Fitting a nanobody to a surface of grease and charge

A binder facing nonpolar patches bordered by charged side chains has two jobs: cover the greasy surface, and offer partners to any polar groups it cuts off from water. That was the problem at a largely helical site on a putative class-II cAMP phosphodiesterase from Synechococcales.

Target: MLLVGCRSGRAGLLALPLLALLASPRPLQAAAATEADMLLYTRIAALNVCVALVAEVPFDKAVVIAGETIARVIRGEHDSAIEQLGGQPLSLDELRRGSINSAVLGAAEVCPDQLPESVRRDVEAAVQRVTGSEAIPPPPQPATLPPGDAAN

Starting nanobody: EVQLVESGGGVVQPGGSLRLSCAASGFTPQSPFSYWYRQAAGIERELIASIRVFGTIIYVDSVKGRFTISRDNSENTMYLQMNSLRAEDTGLYYCASVTNPGWRDIDDFKMYWGQGTLVTVSS

This is the structural model for those sequences.
């Protein structure tokens, strides 16, 4: 089968079967990132930041490295698509911004004492604006004021 | 769009137990910060418990040891197990979530509320 009529009038026929095997449908690898995927990626990014901070990597570098890593995983494994955002491909810049946000917020839960005090304080203040809770420490997130457009 | 639906409220005798559920949908890739609040008649709504995406839990002192918050990420459901209930626990119980719907925009947090489920502790 392999050599019969493959080379003369049917150039690349041997390559076609190999390409077909390599091009076999892989929907799981090309599917948009699921909620479970994004939770795992966020955990990995947070731990990466925390480990980097213990190793005395500056915070700004640690979050950019962790964010870039996750952004490239999403691009490579999921064609830049995230199910929770509608599944349309994101630009690499958008993937970087969101992944950095996830890394910062994740690290603030995992290793709050390793973060610069100013970062921790800003995240706490932003979340407190939306929760208004005095009895529970605010989660680590910057936020807009709760019902910011409800005044009229 | 984020939607939260509480269930499991009811009437129970003092010392009894109830389990509340909060089913959630429509979250973005930023996992939500999840909360239980309660409101008794004539009192401001109070935060009673919170759970973070990686399982960090905080309780207010009045419910410590009696209430347990938990979360099943595979079902997008948060729970509040309430044991040793007292008349003072009577009220409307709300779940709430804080999330960043934009994911890419760091300062776009929103707080979302359920409709509430009524808990009445009386004989």
């Amino acid at each position: 089968m392999l050599l019969v009529g493959c080379r003369s009038g049917r150039a690349g026929l041997l390559a076609l079967p190999l390409l077909a095997l390599l091009a076999s449908p892989r929907p799981l690898q090309a599917a948009a990132a699921t909620e479970a995927d994004m939770l795992l990626y966020t955990r990995i990014a947070a731990l990466n930041v925390c480990v980097a901070l213990v190793a005395e990597v500056p915070f700004d570098k640690a979050v950019v490295i962790a964010g870039e890593t996750i952004a490239r995983v999403i691009r490579g494994e999921h064609d830049s698509a995230i199910e929770q955002l509608g599944g349309q491909p994101l630009s690499l810049d958008e993937l970087r911004r969101g992944s950095i946000n996830s890394a910062v917020l994740g690290a603030a839960e995992v290793c709050p004492d390793q973060l610069p005090e100013s970062v921790r304080r800003d995240v706490e203040a932003a979340v407190q604006r939306v929760t208004g809770s005095e009895a529970i420490p605010p989660p680590p997130q910057p936020a807009t004021l709760p019902p910011g457009d409800a005044a009229n | 769009e984020v939607q939260l639906v509480e269930s499991g409220g009811g009437v129970v005798q003092p010392g009894g137990s109830l389990r509340l559920s909060c089913a959630a949908s429509g979250f973005t890739p930023q996992s939500p910060f999840s909360y239980w609040y309660r409101q008794a008649a004539g009192i401001e709504r109070e935060l009673i418990a919170s759970i973070r995406v990686f399982g960090t839990i905080i309780y207010v002192d009045s419910v410590k040891g009696r209430f347990t918050i938990s979360r099943d990420n595979s079902e997008n459901t948060m729970y509040l197990q309430m044991n040793s209930l007292r008349a003072e626990d009577t009220g409307l119980y709300y779940c709430a979530s804080v999330t960043n719907p934009g994911w890419r925009d760091i300062d776009d947090f929103k707080m979302y509320w359920g409709q509430g489920t009524l808990v009445t502790v009386s004989s």

All structures and outcomes here were predicted rather than measured, and real binding may differ. Each mutant was built on the best design so far, the incumbent, and its swaps were kept only if it ranked higher. Swaps always refer to the nanobody, whose binding loops are CDR1, CDR2 and CDR3. Numbering is sequential along each chain.

The first mutant was Phe33Leu, at a CDR1 position with no steady target contact. It ranked lower. The leucine grazed target Val127, the pose shifted, and binder Trp103 lost its hydrogen bonds, so the ring may have helped position the loops.

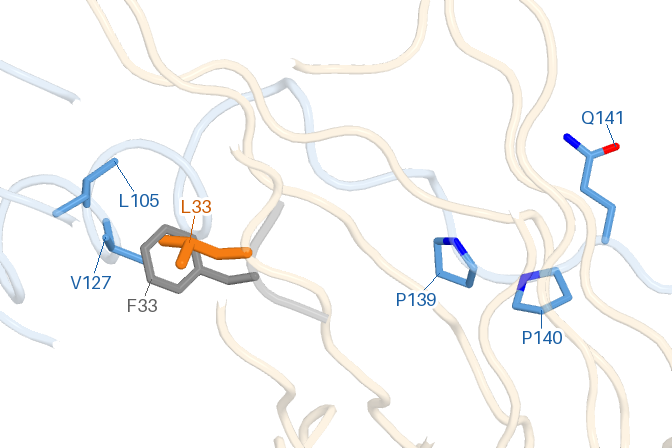
Phe33Leu near target Leu105 and Val127, with the old side chain gray, the new one orange and target residues blue. In every panel, a dashed line is a polar contact in that particular model; the text goes by what most predictions agree on, which may be fewer bonds.

Phe54Glu + Arg104Asp + Phe109His replaced a ring lying against target Thr42, Arg43, Glu109 and Val110, a salt bridge to target Glu94, and a ring on target Leu105. Predicted binding was far weaker, and no reliable pose emerged. Placing acids beside target glutamates plausibly caused repulsion, though no single swap could be blamed.

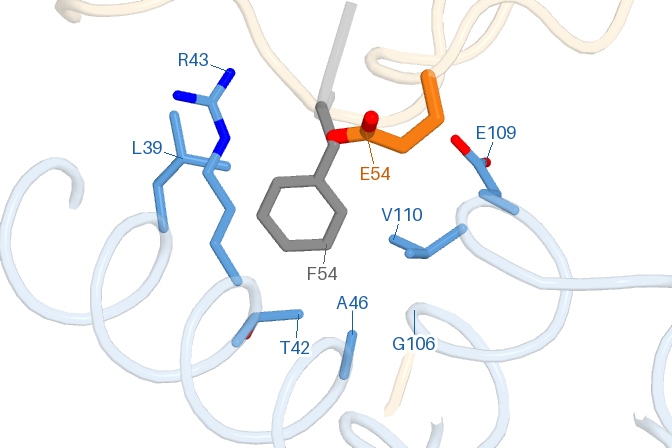
Phe54Glu beside target Arg43, Glu109 and Val110.

In Phe33Arg + Val98Pro + Asp107Gly, only the valine had held a steady contact, with target Val130. The calculation strongly disfavored this mutant and could not place it with confidence. Altered charge or CDR3 backbone shape might have been responsible.

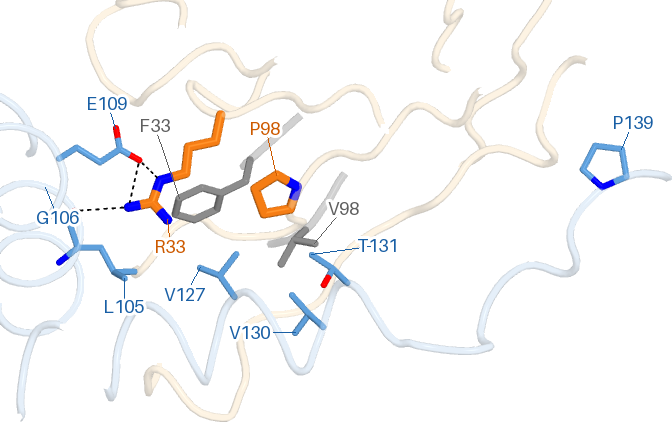
Phe33Arg and Val98Pro near target Leu105, Val127 and Val130.

Phe54Leu + Trp103Tyr + Ile106Val changed the ring beside target Arg43, a tryptophan nestled among target Met38, Ile82, Leu85 and Leu95, and an isoleucine on target Asn101. It scored below the incumbent. The tyrosine kept the pocket but hydrogen-bonded to target Ser99 instead of Gly98, Asn101 and Ser102. The leucine missed target Thr42 and Val110, the valine lost contact, and the shifted pose broke binder Arg104's salt bridge. Smaller side chains may have fitted less snugly.

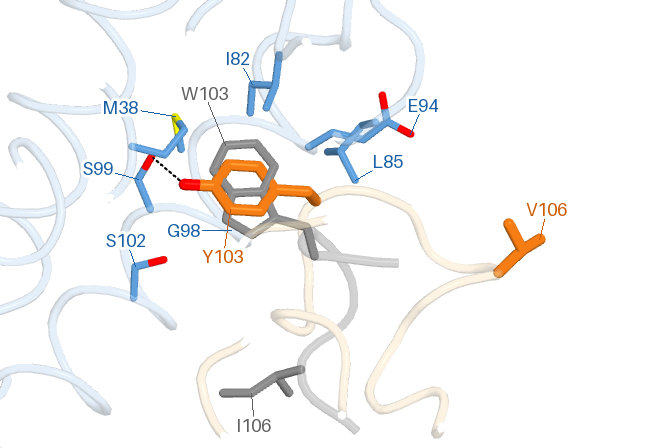
Trp103Tyr and Ile106Val with target Met38, Ile82 and Ser99.

Gly55Asn + Ile106His altered a glycine whose backbone bonded to target Glu109, along with the isoleucine on target Asn101. The pair was predicted to bind more tightly and became the incumbent. The asparagine kept the backbone bond, while the histidine packed against and hydrogen-bonded to target Arg97. That may have helped, although the pose also moved, trading binder Trp103's hydrogen bonds for others along CDR3.

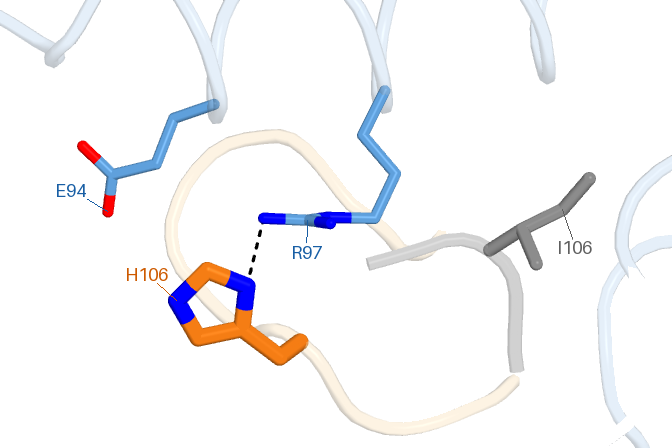
Ile106His near target Glu94 and Arg97, with the old binder laid onto the new pose.

Asn55Gly restored the glycine at that backbone contact with target Glu109. The ranking was about level, so the asparagine stayed. The glycine only brushed Glu109, and binder Arg52 lost its salt bridge there. The tie suggested that the histidine had supplied most of the preceding gain.

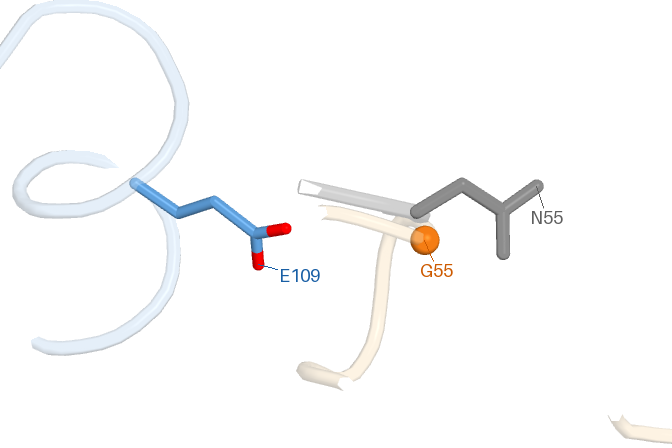
Asn55Gly beside target Glu109.

Pro29Gly + Trp103Tyr + Asp108Leu replaced a proline on target Leu85, the pocket tryptophan and an aspartate without a steady partner. It ranked far lower. The tyrosine again bonded to target Ser99, the glycine and leucine made only glancing contact, and CDR1 lost contacts along target Gln84 to Gly86. A looser loop was one possible cause.

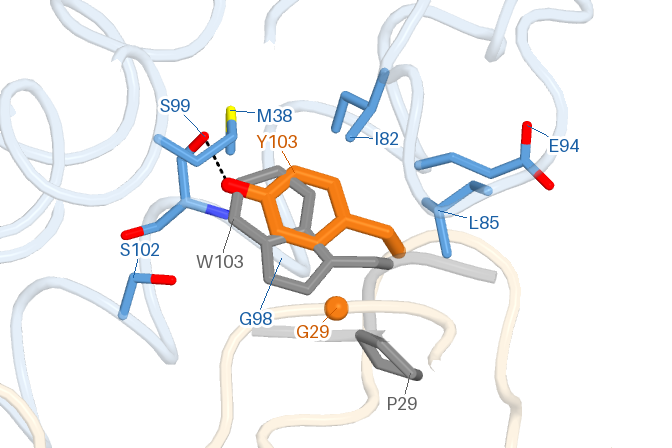
Trp103Tyr and Pro29Gly among target Met38, Ile82 and Leu85.

Phe54Ser removed the ring that now lay against target Leu39, Thr42, Arg43, Gly106, Glu109 and Val110. This swap alone was predicted to weaken binding greatly. No dependable pose remained, probably because a small polar side chain could not cover that patch.

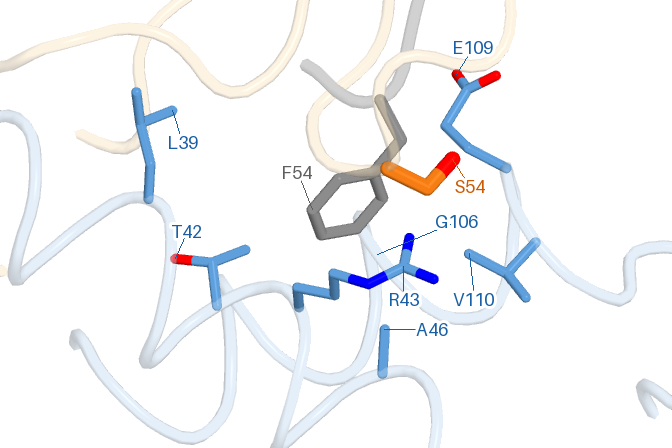
Phe54Ser facing target Leu39, Thr42, Arg43 and Val110.

Next came Tyr35Ser + Arg104His + Asp108Met. The tyrosine had rested on target Thr131, the arginine now merely skimmed the area around target Glu94, and the aspartate had no steady contact. The mutant was disfavored. Neither serine nor methionine engaged the target, and the histidine touched it lightly, making the lost tyrosine packing a plausible contributor.

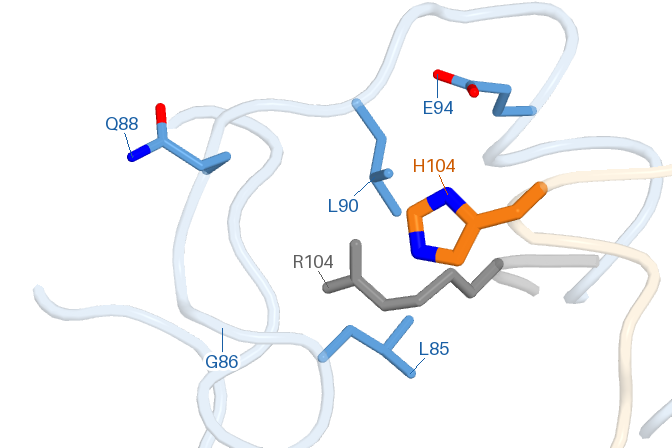
Arg104His near target Leu85, Leu90 and Glu94.

Phe109Val shrank a CDR3 side chain spanning target Leu105, Ala126 and Val130. It was predicted to bind more weakly. Valine held Ala126 and Val130 but let go of Leu105, apparently too short to bridge the patch.

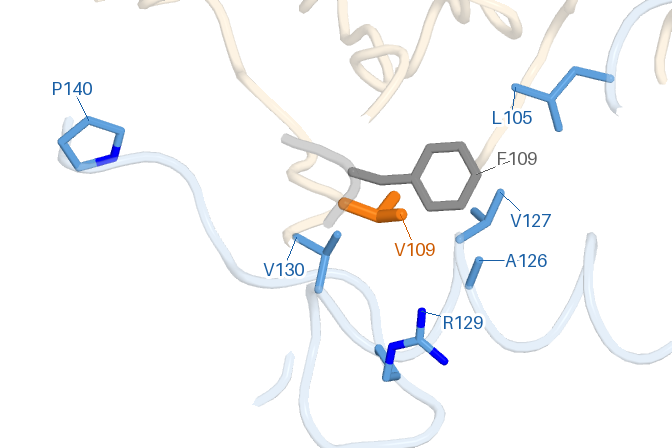
Phe109Val with target Leu105, Ala126 and Val130.

Arg52Asn + Pro101Thr changed an arginine that paired with target Glu109 and bonded to the target's Leu105 backbone, plus a proline whose backbone bonded to target Asn101. The result scored far below the incumbent. The asparagine scarcely reached Glu109, the threonine had no steady contact, and the pose shifted. Lost charge pairing, a less rigid CDR3, or both could account for it.

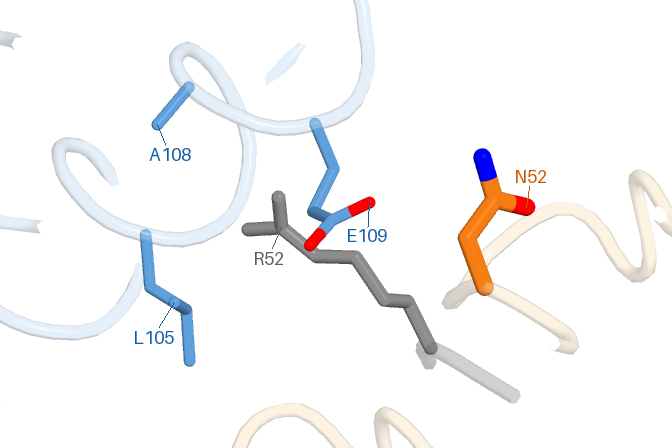
Arg52Asn near target Leu105, Ala108 and Glu109.

Thr28Ser + Ser34Met + His106Ile involved a threonine bonded through its backbone to target Gln84, a serine without steady contact, and the histidine on target Arg97. The calculation favored it, and all three swaps were carried forward. Binder Ser28 still bonded to Gln84, the methionine made no steady contact, and the isoleucine grazed target Asn101. In the shifted pose, binder Pro29 reached target Met38 and Ile82. Better overall seating may have outweighed the loss of the histidine.

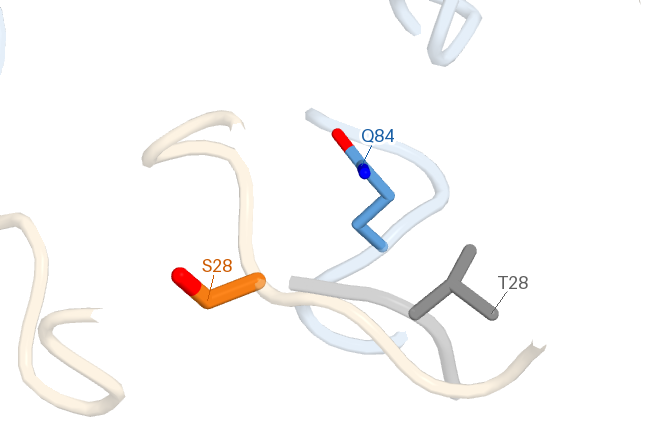
Thr28Ser beside target Gln84, with the old binder laid onto the new pose.

Asp108Thr changed only the CDR3 aspartate, which still lacked a steady target partner. It ranked far lower. The threonine had no partner either, and binder Asn55 lost its backbone bond to target Glu109. The contacts did not explain so large a drop.

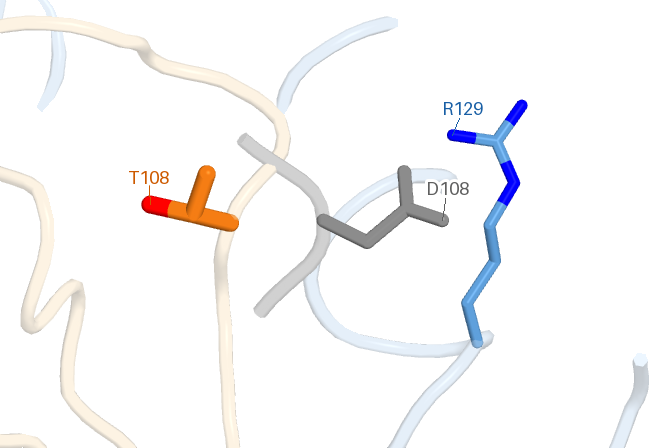
Asp108Thr near target Arg129.

Gln30Tyr + Trp103Leu + Asp108Trp replaced a glutamine on target Leu105, the pocket tryptophan and that same aspartate. Predicted binding fell sharply, leaving no trustworthy pose. Leucine may have underfilled the pocket, but losing the aspartate had already proved costly alone.

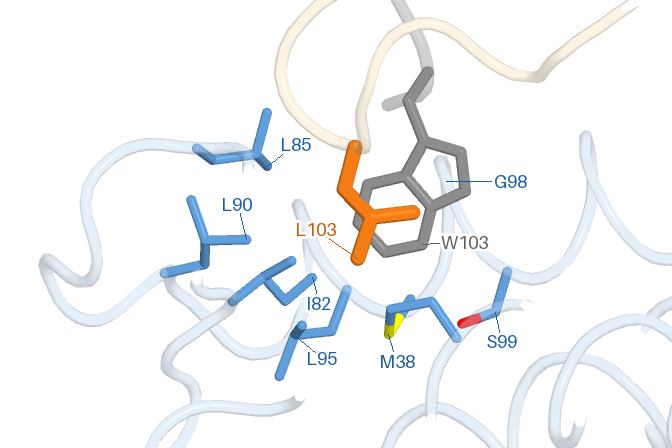
Trp103Leu among target Met38, Ile82, Leu85 and Leu95.

Pro29Gly, now on its own, removed a ring tucked against target Met38, Ile82, Gln84 and Leu85. It was heavily disfavored, and its placement was uncertain. Proline likely supplied both nonpolar packing and backbone stiffness, neither of which glycine offers.

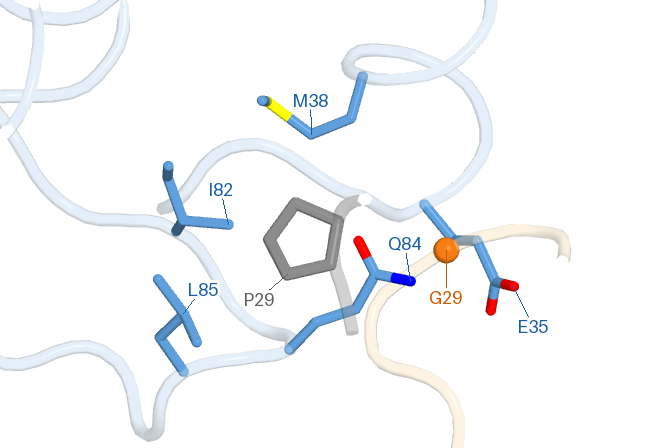
Pro29Gly near target Met38, Ile82 and Leu85, with the mutant laid onto the earlier pose.

Gln30Ser + Phe109Leu changed residues that both leaned on target Leu105. The pair scored below the incumbent. The serine touched Leu105 only faintly, while the leucine kept target Ala126, Val127 and Val130 but missed Leu105. As with valine at that position, shorter reach seemed a likely factor.

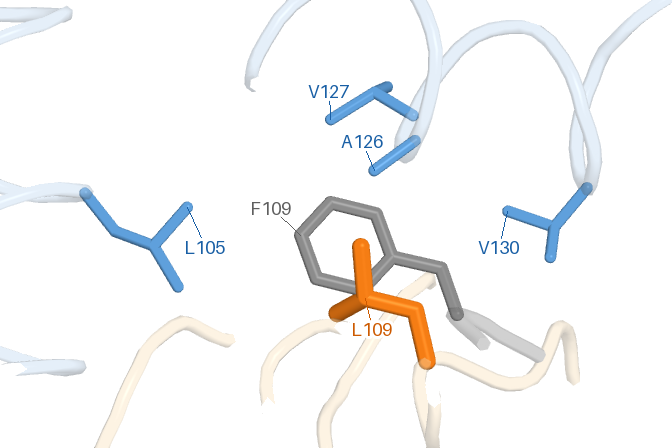
Phe109Leu with target Leu105, Ala126, Val127 and Val130.

Phe54Met exchanged the ring on target Thr42, Arg43, Glu109 and Val110 for a flexible nonpolar chain. It was predicted to strengthen binding and was kept. Methionine gave up Thr42 but added target Ala46, Leu47 and Gly106, suggesting that an unbranched chain could reach further between the helices.

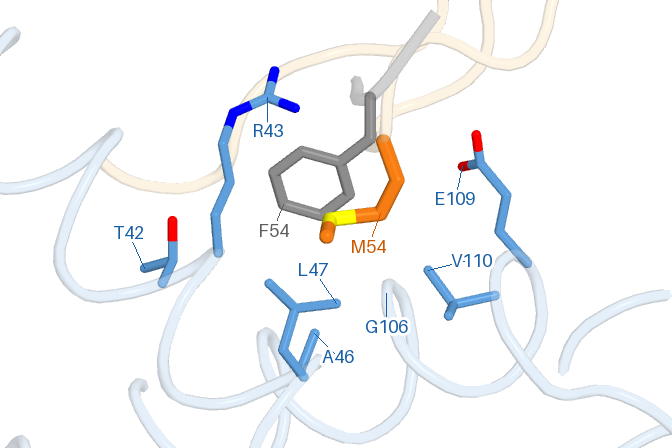
Phe54Met among target Arg43, Ala46, Leu47 and Val110.

Ser28Gly + Pro29Gly stripped the side chains from the serine bonded to target Gln84 and the proline packed beside it. This mutant ranked far lower. The pose moved, binder Gly28 only brushed target Ala36, and Gly29 had no steady contact. Consecutive glycines probably left CDR1 too floppy and bare to hold its place.

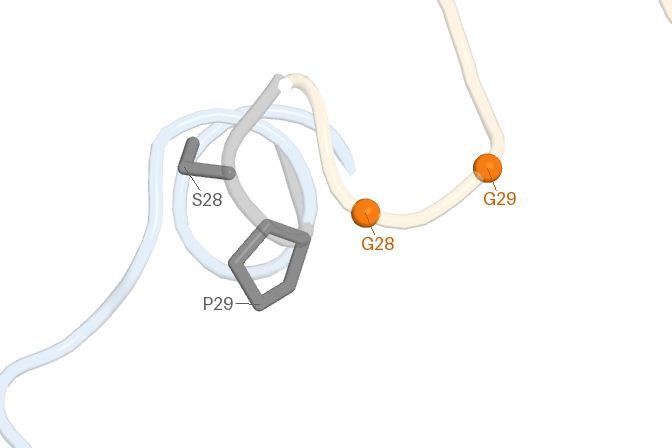
Pro29Gly and Ser28Gly, with the old binder laid onto the new pose.

The best design overall was the Phe54Met mutant, which differed from the start by Thr28Ser + Ser34Met + Phe54Met + Gly55Asn. It ranked far above the starting nanobody, with a confidently predicted interface.

Final nanobody: EVQLVESGGGVVQPGGSLRLSCAASGFSPQSPFMYWYRQAAGIERELIASIRVMNTIIYVDSVKGRFTISRDNSENTMYLQMNSLRAEDTGLYYCASVTNPGWRDIDDFKMYWGQGTLVTVSS

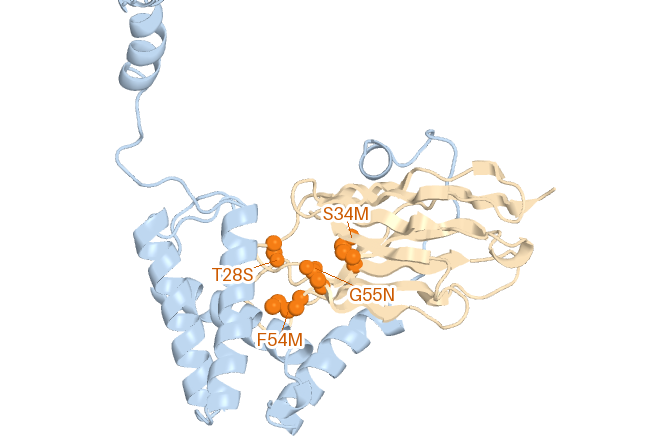
The final complex, with the target pale blue, the binder pale orange and side chains that differ from the start as orange spheres.

The predictions favored a binder with well-fitted nonpolar anchors on every loop. In CDR1 that meant rigid Pro29 against target Met38, Ile82 and Leu85. In CDR2 it meant a long hydrophobic residue at position 54, best of all methionine, reaching target Ala46 and Leu47. In CDR3 it meant Phe109 spanning target Leu105 to Val130, and Trp103 in its pocket, though the tryptophan was never swapped alone. Around these anchors, binder residues 52 to 56 cradled target Glu109, the CDR1 backbone bonded to target Gln84, and binder Arg104 paired with target Glu94.

The calculations argued against glycine at binder position 29, a small polar residue at 54, shorter side chains at 109 and, less certainly, acids facing the target's glutamates. They also favored keeping binder Phe33 and Asp108, a reminder that a residue with no steady target contact was not necessarily free to change.